Engineering a nanobody against an FBD domain-containing protein from Coriobacteriia

Target sequence: MALLERSESYGELQRVVDYLYKNARIVERLDVILAAETFDICADLREIVDLLPPGAYTRVALCVQLNSSIAGHGWGYTYGTVE

Starting nanobody sequence: EVQLVESGGGLVQPGGSLRLSCAASGFTFDDNDVIHWVRRAPGKGEELVARIRLKDGDTYYADSVKGRFTISADISKNTAYLQMNSLRVEDTAVYYCARTNLPPGSLEYGGGRNHWGQGTLVTVSS

The two are predicted to dock like this:
């Protein structure tokens, strides 16, 4: 029997998103990767970021992409979603 | 004005070594800074190569360069370095350094275009 628990890294990706759009309306995939490294997010969440297609993202578009990957891994409870 | 200036690129044979430098001007590196080396090869997207967190000296390397490249920084010289050993043809790229800041307490957003240098070309070829 396994207990479903939130990760101690819950919410880390939301901090990355908030950081990215503090002073920008559009970011590129590399900006997301560099921000993820700056926050030293956990390996699972780095994988989510690495799955981003090349391109430039508004906040809404980035969150859609990240949430799709989180859902595809079944991590919505564990790591949360982003907005 | 805030600048990062890369240098040390050049033409080198496979198996050779180069050391890249990233000199900061207009600001001083501090404990809140994370310094990244990124490369762009022809026909490929940008790849994070290495980064160093100045607060504790912690490093990260892409799997493609682990064991061959070493990132370091000398705060007293306001400069970061990338030592590249055992170079391969696939390491051919323009190398850029970039700066981001650790939150909270960061003075400004890092990682934008104005915190990137012009790049330095590394060509690995027989």
């Amino acid at each position: 029997m396994a207990l479903l628990e939130r990760s101690e890294s819950y919410g880390e990706l939301q901090r990355v998103v908030d950081y990215l759009y503090k002073n920008a309306r559009i970011v590129e995939r590399l900006d997301v990767i560099l921000a993820a490294e700056t926050f030293d997010i956990c390996a699972d969440l780095r994988e989510i970021v690495d799955l981003l297609p090349p391109g430039a993202y508004t906040r809404v578009a980035l969150c859609v992409q990240l949430n799709s990957s989180i859902a595809g891994h079944g991590w919505g409870y564990t790591y949360g979603t982003v907005e | 004005e805030v600048q990062l200036v890369e240098s040390g690129g050049g033409l080198v044979q496979p198996g050779g070594s180069l050391r890249l430098s990233c000199a900061a001007s207009g600001f001083t590196f501090d404990d809140n800074d994370v310094i990244h080396w990124v490369r762009r090869a022809p026909g490929k997207g940008e790849e994070l190569v290495a980064r160093i967190r100045l607060k504790d000296g912690d490093t990260y390397y892409a799997d493609s360069v682990k064991g061959r490249f070493t990132i370091s920084a000398d705060i007293s010289k306001n400069t970061a370095y990338l030592q590249m050993n055992s170079l391969r043809v696939e390491d051919t790229a323009v190398y850029y350094c970039a700066r981001t800041n650790l939150p909270p307490g960061s003075l400004e957003y890092g990682g934008g275009r104005n915190h990137w240098g012009q790049g330095t070309l590394v060509t690995v070829s027989s």

The site on this FBD domain-containing protein was a largely helical surface. The nanobody's framework residues V38 and W116 lay against target L30, while H36 and W116 met target L34. In CDR2, R51 and R53 formed salt bridges with an acidic patch made of target E37 and D40. In CDR3, T100 hydrogen-bonded to target T38, and Y109 rested on target Y19. Residues are numbered sequentially along each chain, without an antibody numbering scheme.

All structures and binding outcomes here were predicted from models of the complex, not measured. Each round was built on and compared with the current lead, initially the starting sequence.

The first round, G111R, scored level with the start. The glycine had only grazed target D31, and the arginine found no stable partner, although nanobody L107 came to rest on target Y19. The mutation was not kept.

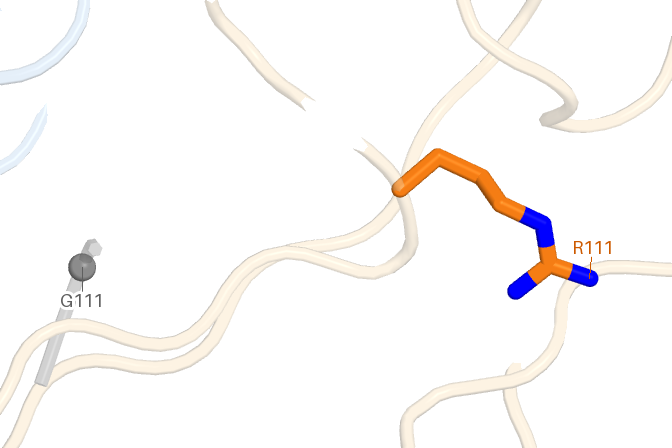
G111R, with the old binder laid onto the new pose, the old residue gray and the new orange; target residues, blue in close-ups, are too distant to appear here. These views use one predicted model apiece and draw its polar contacts as dashes; the text goes by what most predictions agree on, which may be fewer bonds.

T100F+Y109V was predicted to diminish binding greatly. Threonine had hydrogen-bonded to target T38 and tyrosine had covered target Y19, but the variant could not be placed reliably. Either the bulky phenylalanine or the loss of the tyrosine ring might have been responsible.

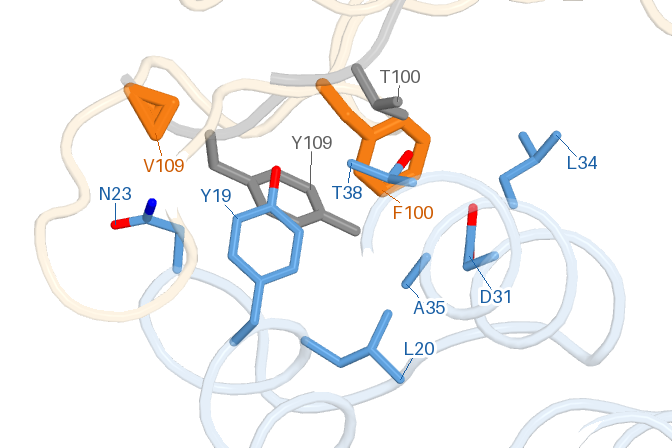
T100F+Y109V among target residues including Y19, L34 and T38.

With N114I, the modelled interaction got stronger. This CDR3 asparagine had made no lasting contact, whereas isoleucine packed against target D31 and L34, and the pose shifted. A nonpolar side chain probably extended the hydrophobic contact made by neighboring W116. The variant became the current lead.

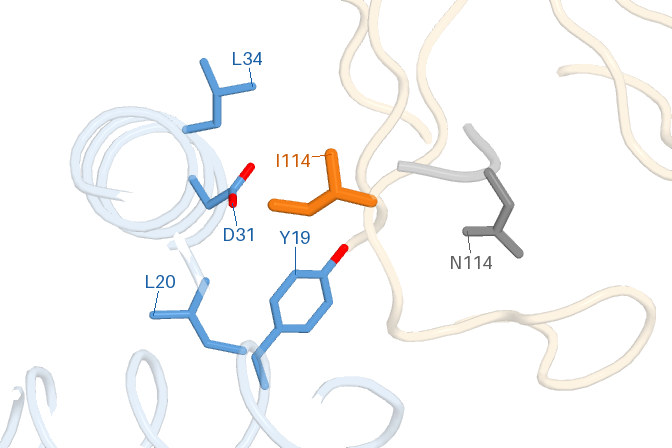
N114I near target Y19, L20, D31 and L34, with the old binder laid onto the new pose.

T100V+L102P scored below the current lead. In the shifted pose, T100 touched both target Y19 and T38. Valine preserved that packing but, lacking a hydroxyl, lost the hydrogen bond to T38. Proline at 102 exchanged leucine's contact with target T38 for one with Y19. Either change could have contributed.

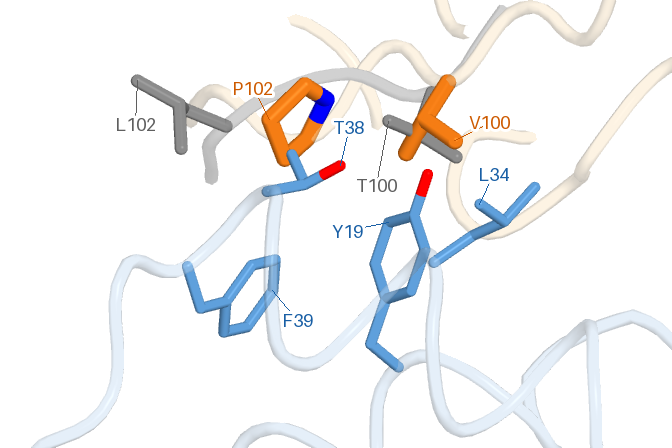
T100V+L102P beside target Y19, L34, T38 and F39.

For R51G+R53N, in CDR2, the predicted effect was strongly negative. R51 had formed a salt bridge with target E37, while R53 had bonded to the E37 backbone and lain against target D40. No dependable pose emerged without them, suggesting that the acidic patch needed long, positively charged partners.

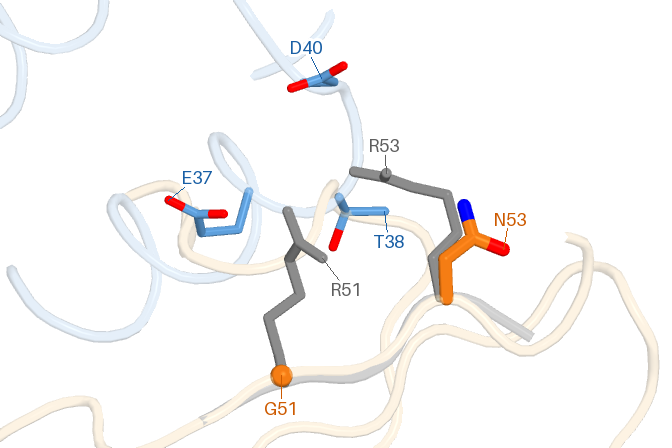
R51G+R53N laid onto the earlier pose, with target E37, T38 and D40.

The next round tested T100I alone, and it was expected to be a weaker binder. Isoleucine kept the packing against target Y19 and T38 and added L34, but lost the hydrogen bond to T38. The backbone hydrogen bond between nanobody N101 and target Y19 also disappeared. Gains elsewhere, including a bond from H36 to target T38 and a salt bridge from E46 to target R29, did not compensate. Threonine's small size and hydroxyl apparently mattered more than extra nonpolar surface.

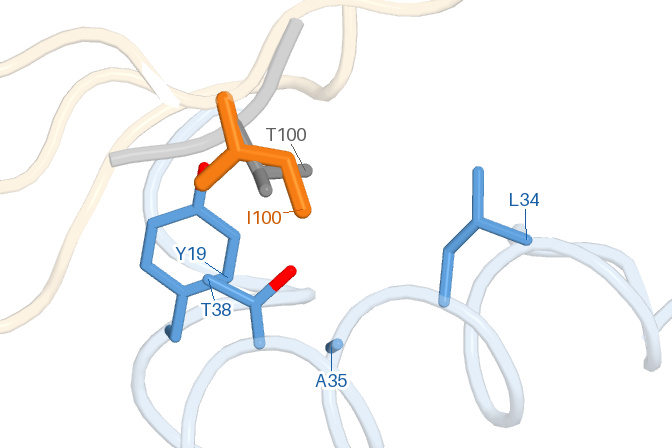
T100I with target Y19, L34, A35 and T38.

G111D+R113N was predicted to boost binding. Both original CDR3 residues had merely brushed the target. D111 now made a hydrogen bond to target Y19 and a backbone hydrogen bond to target N23, while N113 made a backbone bond to Y19 and a further bond to N23. Nanobody G110 also gained a backbone bond to target K22. Short polar side chains seemed to suit this junction of helix and loop, though neither mutation was tested alone. Both were carried forward.

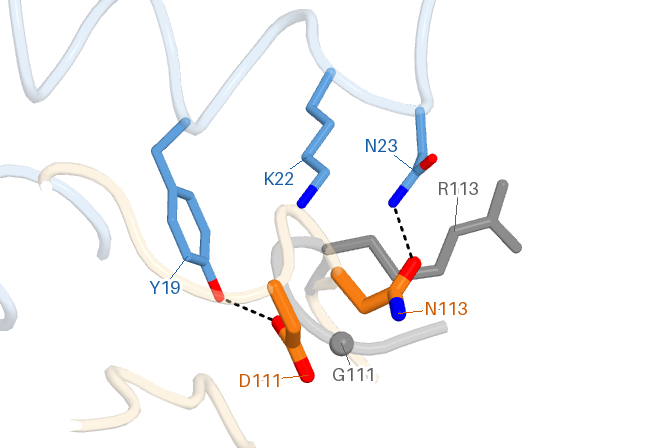
G111D+R113N beside target Y19, K22 and N23.

T100V+G110L scored far below the new lead and gave no trustworthy pose. Valine removed the hydroxyl that bonded to target T38, and leucine replaced the glycine linked to target K22. That turn may have needed glycine's flexibility, but the two effects could not be separated.

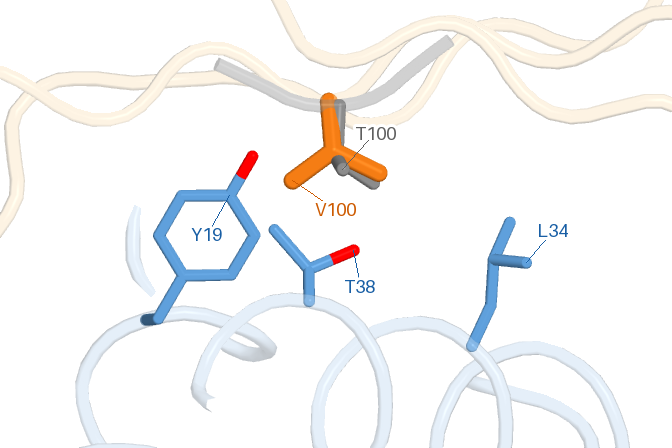
T100V with target Y19, L34 and T38.

With T100N+G112N, the modelled interaction became much weaker. T100 had fitted against target Y19 and T38, and G112 had skimmed target Y19, K22 and N23. The variant's placement was too uncertain to assign contacts. Asparagine can form hydrogen bonds, but it reproduces neither threonine's branched shape nor glycine's compactness.

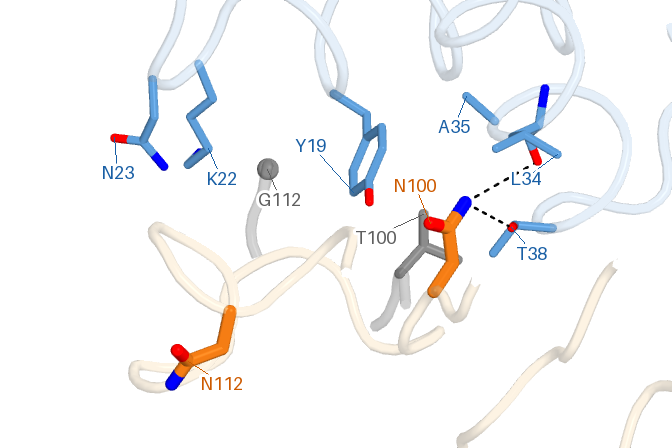
T100N+G112N among target residues including Y19, K22, N23 and T38.

The predicted effect of R53Y+G112W was negative. Both old residues had only light contact in the current lead. Tyrosine hydrogen-bonded to target D40, R46 and the E37 backbone, and tryptophan spread across target Y19, L20, L34, A35 and T38. However, T100 and N101 lost their contacts with target Y19, and G110 lost its bond to target K22. The large ring may have displaced a CDR3 arrangement worth more than the new contacts.

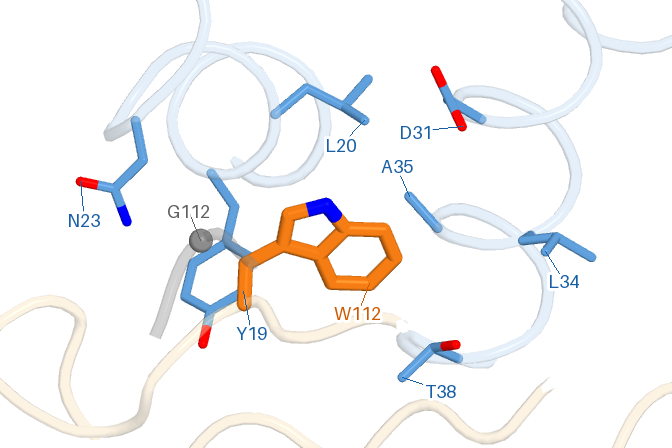
G112W among target residues including Y19, L20, L34 and T38.

L107N+Y109N scored above the current lead. Position 107 had no persistent contact before or after. Y109 had packed against target D18 and Y19, whereas N109 only grazed target R15, Y19 and F39. Between the mutated residues, E108 gained a backbone hydrogen bond to target R15. The side-chain contacts did not explain the gain, but the smaller polar residues may have let the loop settle differently. Both mutations joined the lead.

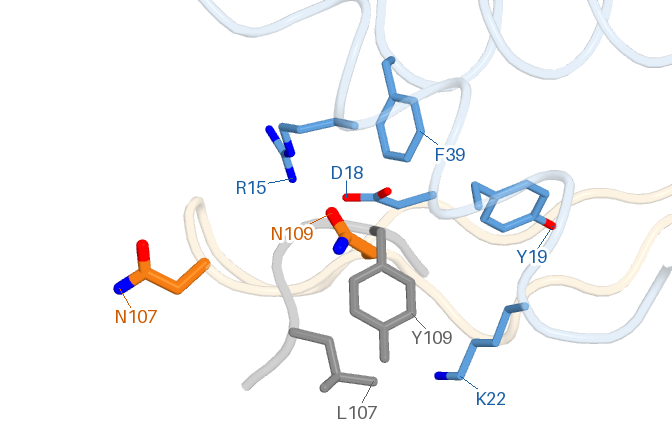
L107N+Y109N with target R15, D18, Y19, K22 and F39.

T100I was then tried on this lead and was predicted to diminish binding sharply. Again isoleucine retained packing against target Y19 and T38 but lost the hydrogen bond, and again a bond from H36 to target T38 failed to make up for it. The link from E108 to target R15 also vanished, perhaps explaining the larger penalty.

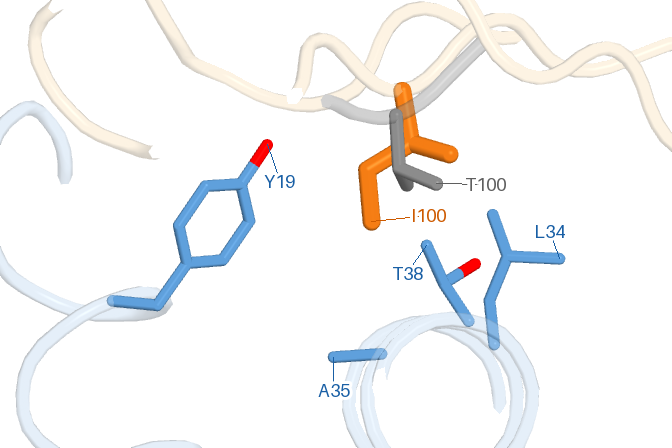
T100I beside target Y19, L34, A35 and T38.

L102Q+E108D left predicted binding essentially unchanged. Glutamine maintained leucine's contact with target T38 and added F39. Aspartate preserved the backbone bond to target R15, as might be expected of a bond that does not use the nanobody side chain. The lead stayed as it was.

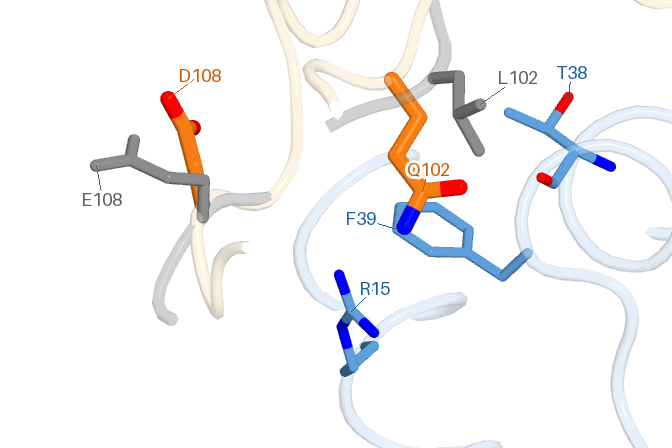
L102Q+E108D near target R15, T38 and F39.

The V34T+L102F variant was expected to be a weaker binder. Nanobody position 34, in CDR1, remained at the fringe of target T38. Phenylalanine reached target F39 as well as T38, and framework L48 gained contact with target I33. These contacts offered no clear reason for the decline.

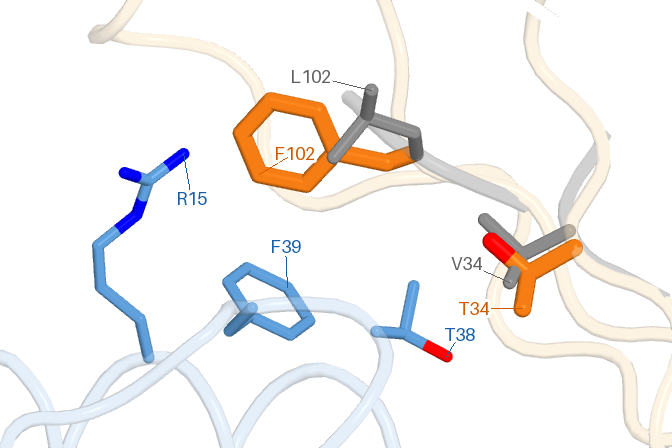
V34T+L102F near target R15, T38 and F39.

A98V+I114V scored far below the current lead. Position 98 scarcely touched target L34 in either form, but shortening I114 removed its packing against target D31. T100 and N101 lost hold of target Y19, and E108 of target R15. Two seemingly conservative mutations at the base of CDR3 thus appeared to disturb much of the loop.

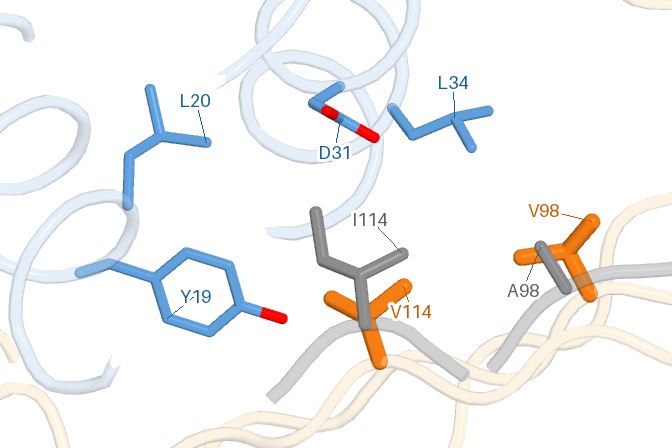
A98V+I114V with target Y19, L20, D31 and L34.

For P103Y+N113R, the predicted effect was strongly negative. Neither residue at 103 engaged the target consistently. Restoring arginine at 113 removed the hydrogen bonds to target Y19 and N23, and the backbone bonds to target R15 and K22 went too. This supported a role for N113, although losing proline's rigidity could also have mattered.

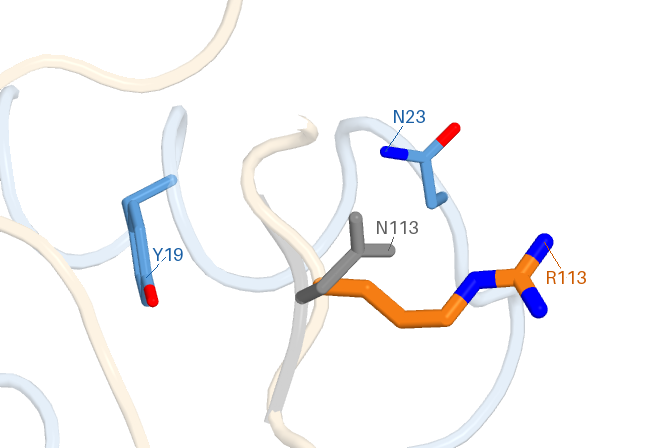
N113R beside target Y19 and N23.

T100Q+N101Y made the modelled interaction much weaker. The original pair had hydrogen-bonded to target T38 and Y19, respectively, and the variant could not be positioned with confidence. Two larger side chains plausibly crowded this closely fitted region.

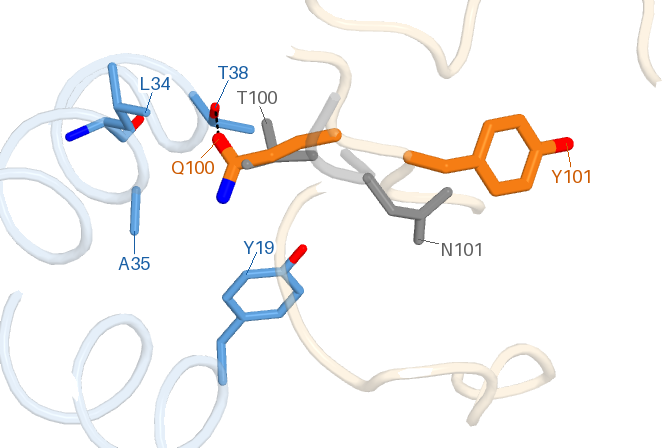
T100Q+N101Y with target Y19, L34, A35 and T38.

The best design overall carried L107N+Y109N+G111D+R113N+N114I, all in CDR3. It scored far above the start, and its interface was predicted with moderate confidence.

Final nanobody sequence: EVQLVESGGGLVQPGGSLRLSCAASGFTFDDNDVIHWVRRAPGKGEELVARIRLKDGDTYYADSVKGRFTISADISKNTAYLQMNSLRVEDTAVYYCARTNLPPGSNENGDGNIHWGQGTLVTVSS

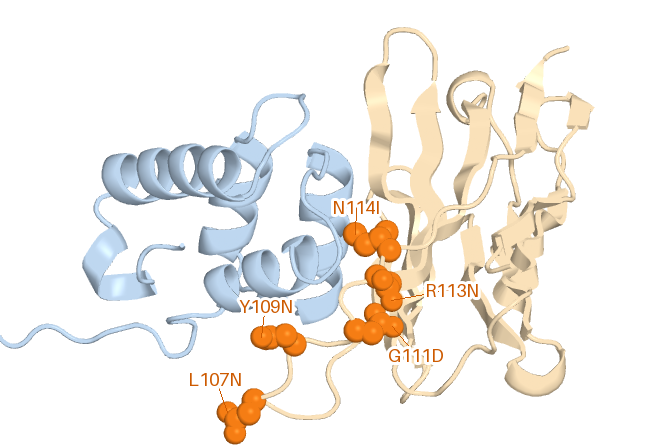
The final complex, with the target pale blue, the nanobody pale orange and the side chains that differ from the start as orange spheres.

The predictions favor a binder that matches each part of this site. Nonpolar framework residues V38 and W116 cover target L30, H36 and W116 meet target L34, and isoleucine at 114 packs against target D31. Arginines at 51 and 53 complement target E37 and D40. Position 100 favors threonine, which fits against target Y19 and hydrogen-bonds to T38. Every variant that replaced it scored lower, though only isoleucine was tested alone. Short polar residues at 111 and 113 bond to target Y19 and N23, while glycine at 110 and asparagines at 107 and 109 accompany a loop shape whose backbone reaches target K22 and R15.

The predictions argue against replacing T100, removing both CDR2 arginines or adding bulk within the fitted CDR3 loop. On this target, extra contacts did not pay when they came at the expense of that loop's hydrogen bonds.